A nanobody against a Bacteroidota DinB family protein

This site on a Bacteroidota DinB family protein poses a mixed chemical problem. Its strands and loops offer nonpolar side chains and exposed backbone, with acids and lysines scattered around them, so a binder has to cover the greasy parts while keeping the polar groups paired. Every structure and effect here is computed, and none rests on a binding measurement.

Target: MNSQSCIEILDYNKSVFETLLKNISEEEYLWKPTPEKWCLLEVVCHLYDEEREDFRARIESTLENPDKEWIKIDPPAWVTDRNYMKQNYTSILAKFLEERDKSILWLEGLQNPKWDNAYIHPKVGAVPAIRLLANWVAHDYLHLRQIIRLKYEFLEAHTDEPLDYAGAW

Starting nanobody: QVQLQESGGGLVQAGGSLRLSCAASGSILSFFAMGWYRQAPGKQRELVAVIETRGTYFADSVKGRFTISRDNAKNTVYLQMDSLRPEDTAVYYCNAVEEDDDGKKYWGQGTQVTVSS

Here is the predicted structure of the unmutated complex.
Amino acid sequence: MNSQSCIEILDYNKSVFETLLKNISEEEYLWKPTPEKWCLLEVVCHLYDEEREDFRARIESTLENPDKEWIKIDPPAWVTDRNYMKQNYTSILAKFLEERDKSILWLEGLQNPKWDNAYIHPKVGAVPAIRLLANWVAHDYLHLRQIIRLKYEFLEAHTDEPLDYAGAW
Amino acid sequence: QVQLQESGGGLVQAGGSLRLSCAASGSILSFFAMGWYRQAPGKQRELVAVIETRGTYFADSVKGRFTISRDNAKNTVYLQMDSLRPEDTAVYYCNAVEEDDDGKKYWGQGTQVTVSS
């Protein structure tokens, strides 16, 4: 899969995220299957922060300044440090979707990027920019799966009907 | 504190070869990775090659022409550059990375490689 295909998938996934996440009641987007799992609000906050501070930032750094240290991030700590549960859902969803548009415009505007340029990570070794881009797509799919699972479990918790007629996970 | 010293740069005609050396002032066994970056005037620094415990990585522009190796007994990493082209002209920097979460990086002073047509 080449860089152009990854960019097209990231762009397509904006619409998928929007469709799955818009018009959700407060009860649903604050709902957690267990106390240690995220709700939809926390997933959206995480997507917004990862977009800016992980994937886009690290691809840009690796393409342009691969000799510079990445800015350290701690995504698990963001949940509490940035008060995810206190964020406004509609606002943070709009911010994420807008941020994805910025990411696509930035990616499409790159002039003949050297996708094989690489950062040398002290634990992983060479991390080419193309690998970061592919993992950005993978990150989308892992969170789309998480979102769909949350919606299924919310339905399961809020109906009297058994759901096994549809099949199993 | 480990210091890195590059040598082997110089002027060479297109199609020629050079071998760059990067000698460390201490054991290179403590490094997770060692490698080479290059930078031409007015251009961004780019990775050329890296050698690590799991293997090697090369920029696409040098694959098949450059090889990287290390000699642990001499605490030295080599970049063998064959079939050189004018676009390989740059300052070449040796880099070493310690194995840990804060992986300290060491850089040499650079050695000039000039490939004439």

Numbering runs sequentially along each chain and follows no antibody scheme. Edits are always to the nanobody, and each mutant is compared with the working design, the best so far.

1. Under Y to R at position 57, D to W at 100 and D to E at 102, predicted affinity drops sharply. In CDR2, Y57 lies against the target's A118, A126 and P128 and hydrogen bonds to its D116 backbone, while the two CDR3 aspartates only graze the target. Losing that ring may matter, but the edits cannot be separated, and the mutant has no dependable pose to inspect.

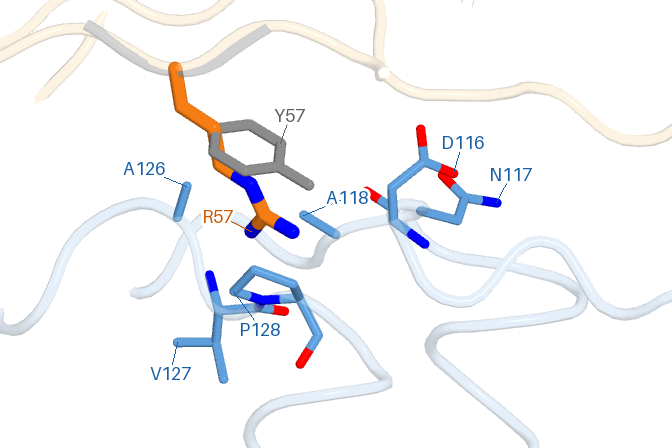
Y to R at 57, overlaid on the earlier pose near target D116, A118, A126 and P128, with the old side chain gray, the new one orange and target residues blue. In every panel, a dashed line is a polar contact in that particular model; the text follows the consensus of the predictions, so the two can differ.

2. A to Y at position 59, D to F at 100 and K to R at 105 together bring a probable large impairment. The binder's K105 forms a salt bridge with target E69 and a hydrogen bond to the I120 backbone. Arginine keeps the charge, whereas the other edits put bulky rings at the margins of the interface. With no reliable placement, I cannot single out a cause.

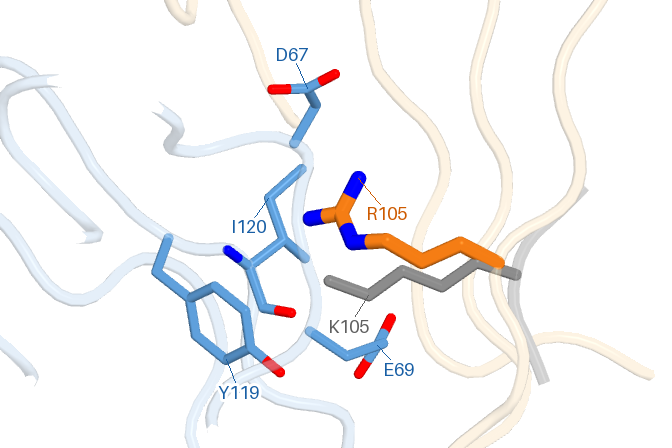
K to R at 105, overlaid on the earlier pose near target E69, Y119 and I120.

3. F to P at position 32 yields a binder predicted to grip less firmly. This CDR1 phenylalanine rests on the target from P122 through G125. The mutant's pose is uncertain, but proline is probably too compact to cover that stretch.

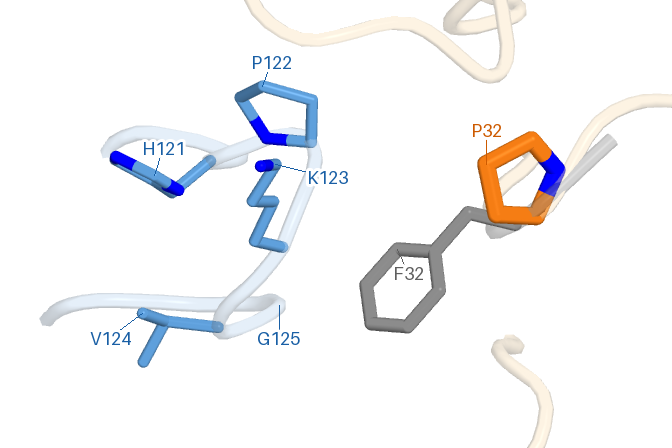
F to P at 32, beside target H121 through G125.

4. Under F to Y at position 32, computed affinity moves downward, again without a trustworthy pose. The ring survives, so aromaticity alone seems insufficient. The added hydroxyl may be crowded or lack a partner.

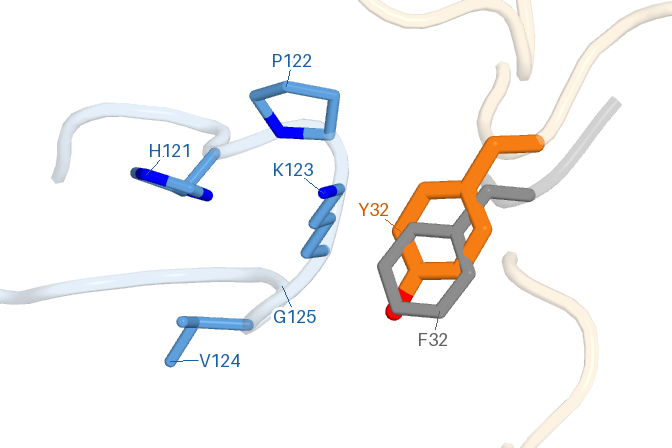
F to Y at 32, beside target H121 through G125.

5. A to F at position 33, V to N at 97 and G to Y at 103 amount to a probable severe impairment. In CDR3, V97 sits against the target's I120 and P122, and A33 and G103 each brush one of them. An amide on that nonpolar surface could be costly, as could two new rings, but no convincing complex emerges to settle it.

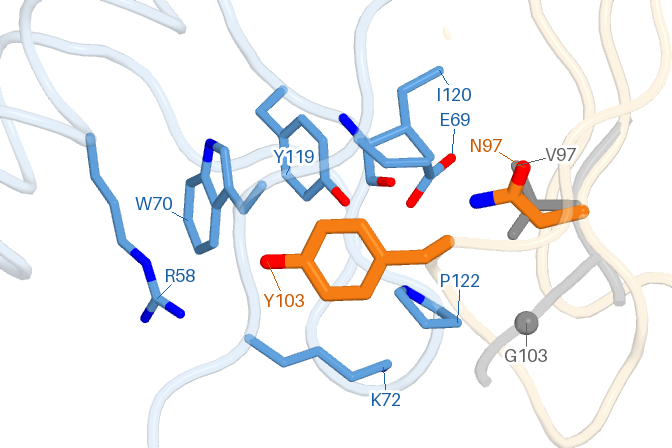
G to Y at 103 and V to N at 97, overlaid on the earlier pose near target Y119, I120 and P122.

6. Y to S at position 57, A to V at 59 and D to N at 101 yield a much looser predicted grip and no settled pose. Serine is too short to reproduce tyrosine's packing on target A118, A126 and P128. The other two positions make only glancing contacts, so I suspect 57, without proof.

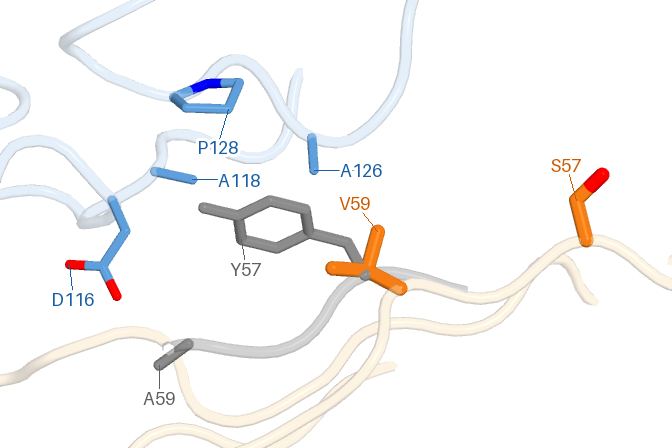
Y to S at 57 and A to V at 59, overlaid on the earlier pose near target D116, A118, A126 and P128.

7. Under F to E at position 32, A to P at 59 and D to E at 102, modelled affinity falls steeply. Glutamate puts a charge where the ring meets the target's P122 to G125 stretch, and proline may strain CDR2. The placement is too uncertain to apportion the loss.

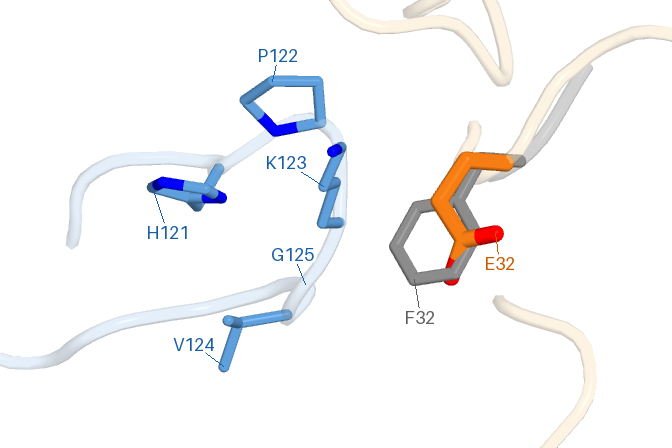
F to E at 32, beside target H121 through G125.

8. F to H at position 32 is a probable large impairment, with no reliable pose. Histidine is flat but smaller and more polar than phenylalanine, which suggests that this part of the target prefers a broad, wholly nonpolar face.

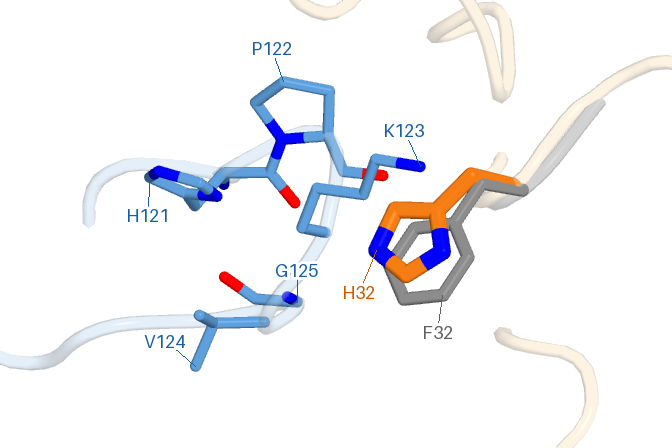
F to H at 32, overlaid on the earlier pose near target H121 through G125.

9. E to I at position 98, E to V at 99 and D to Y at 102 yield a binder expected to hold less firmly. These CDR3 acids only skim target P122 or K72. Making all three hydrophobic may expose greasy surface with little to pack against, though the doubtful pose leaves that open.

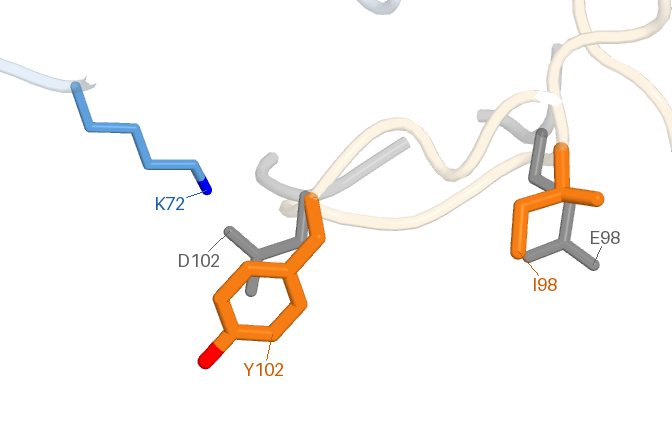
D to Y at 102 and E to I at 98, with target K72.

10. Under S to K at position 30, E to S at 98 and K to R at 105, predicted affinity rises sharply, and this becomes the working design. Residue 30 makes no steady contact before or after, and 98 still only grazes target P122. R105 gives up lysine's salt bridge to target E69, keeps the bond to the I120 backbone, and now packs against and hydrogen bonds to Y119. Framework Y37 gains packing on target D67 but loses its bond to the A118 backbone. Arginine's flat, donor-rich tip plausibly suits Y119, yet it is not tested alone, and the same edit appears in mutant 2. The reduced negative charge could also help.

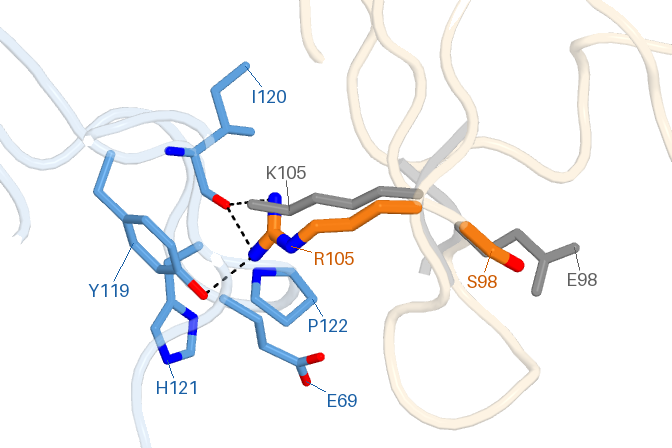
K to R at 105 and E to S at 98, near target E69, Y119, I120 and P122.

11. F to P at position 32, in this new background, is a probable impairment. Now the change is visible: contact with target P122 through G125 shrinks to a light touch on P122. Small adjustments at binder Y37 and E52 apparently do not compensate.

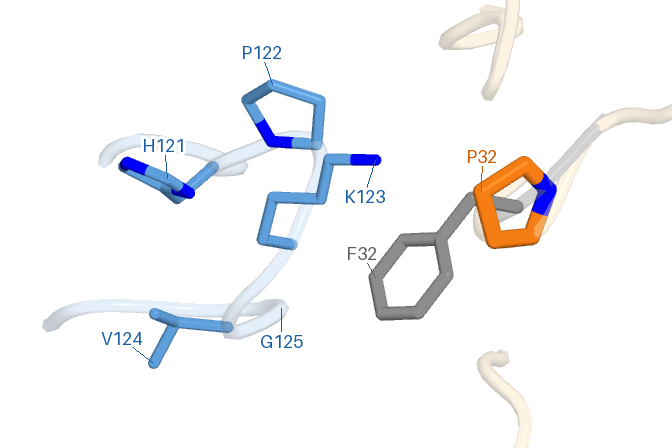
F to P at 32 in the new background, beside target H121 through G125.

12. E to F at position 52 yields a weaker predicted grip. This CDR2 glutamate hydrogen bonds to the target's A126 backbone, whereas phenylalanine packs on I120, G125 and A126. Meanwhile binder F32 loses target K123 and V124, and Y37 loses I120. The new ring seems to gain its packing at its neighbours' expense.

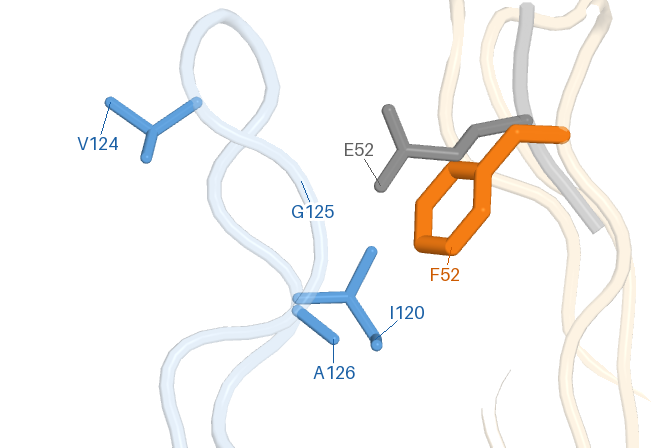
E to F at 52, near target I120, V124, G125 and A126.

13. Under I to T at position 28, computed affinity moves upward, and the edit joins the working design. Neither side chain at this CDR1 position steadily touches the target. Binder Y37 recovers its bond to the target's A118 backbone, but it does so in mutant 11 too, so the contacts do not really explain the gain.

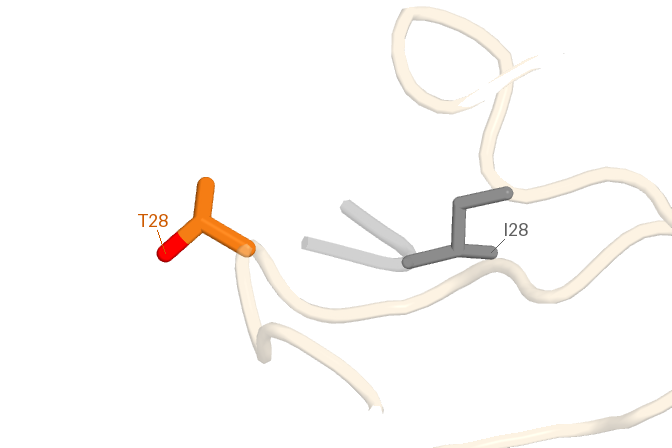
I to T at 28, with the old binder laid onto the new pose and no target residue close enough to draw.

14. R to P at position 105 is a probable large impairment. The packing on target Y119 and the hydrogen bonds to Y119 and I120 disappear, leaving only packing on E69. This single edit argues for a long hydrogen bond donor here, although proline may also distort CDR3.

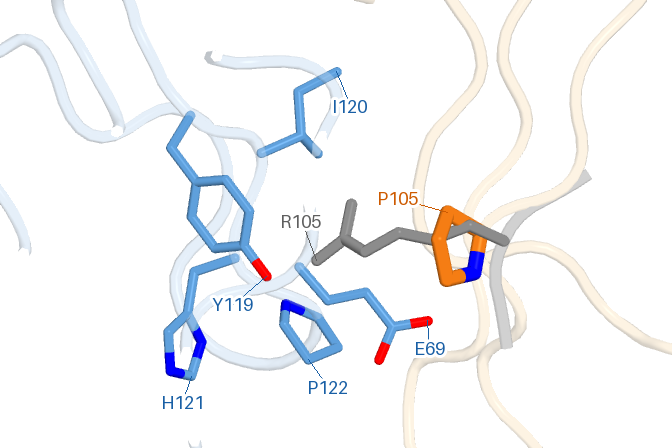
R to P at 105, near target E69, Y119 and I120.

15. F to E at position 32, N to R at 95 and R to P at 105 yield a far weaker modelled grip and no credible pose. Two well-engaged side chains go at once, and a long cation arrives beside target I120. Proline at 105 is already costly alone, so we learn little about the others.

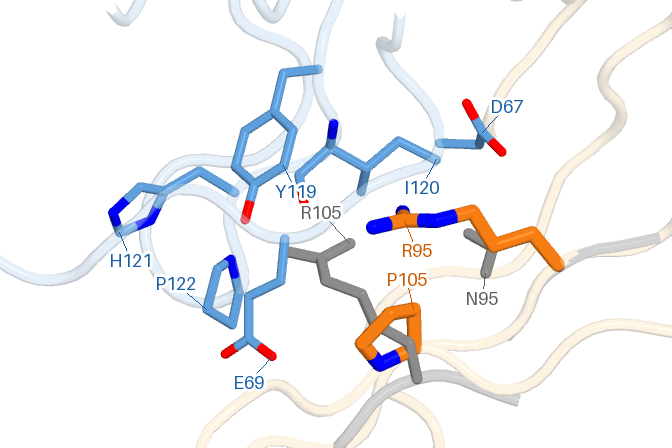
R to P at 105 and N to R at 95, overlaid on the earlier pose near target E69, Y119 and I120.

16. Under R to Y at position 54, V to F at 97 and R to L at 105, predicted affinity falls a long way. R54 in CDR2 hydrogen bonds to the target's V124 backbone, leucine cannot make the polar contacts of R105, and phenylalanine may crowd target I120 and P122. Without a secure pose, all three remain suspects.

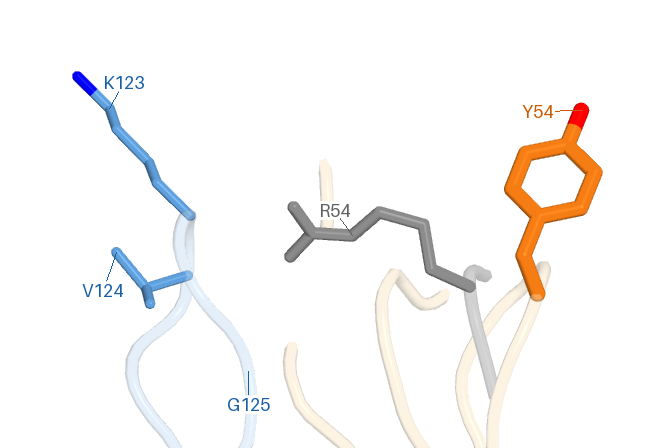
R to Y at 54, overlaid on the earlier pose near target K123, V124 and G125.

The best design overall is mutant 13, carrying T28, K30, S98 and R105. It is predicted to bind far better than the start, with moderate confidence in the modelled interface.

Final nanobody: QVQLQESGGGLVQAGGSLRLSCAASGSTLKFFAMGWYRQAPGKQRELVAVIETRGTYFADSVKGRFTISRDNAKNTVYLQMDSLRPEDTAVYYCNAVSEDDDGKRYWGQGTQVTVSS

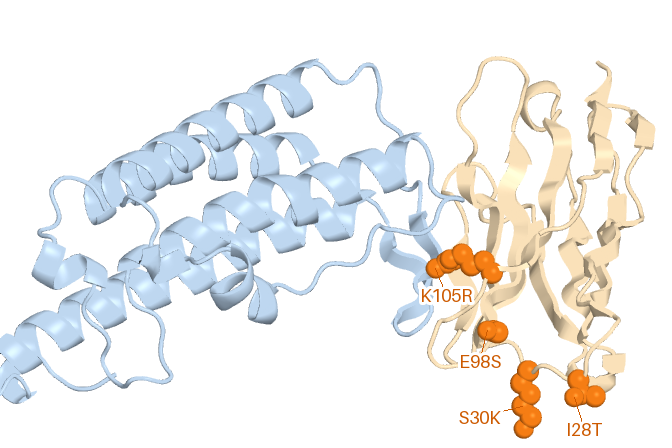
The final complex, with the target pale blue, the binder pale orange and the side chains that differ from the start as orange spheres.

For this target, the predictions favor nonpolar cover flanked by hydrogen bonds. Single edits support phenylalanine at binder position 32, against target P122 through G125, and a long donor, arginine, at 105, against Y119 and the I120 backbone. Less directly, they favor tyrosine at 57 over target A118, A126 and P128, and a compact hydrophobe at 97 against I120 and P122.

The unedited framework also carries much of the modelled interface. Binder Y37 and L47, with V50 of CDR2, surround target I120, while R45 and E46 pair with target D67 and K114. The predictions argue against proline at 32 or 105, polar rings at 32 and phenylalanine at 52. Adding bulky hydrophobes to CDR3 also looks unpromising, though that is only tried in combinations.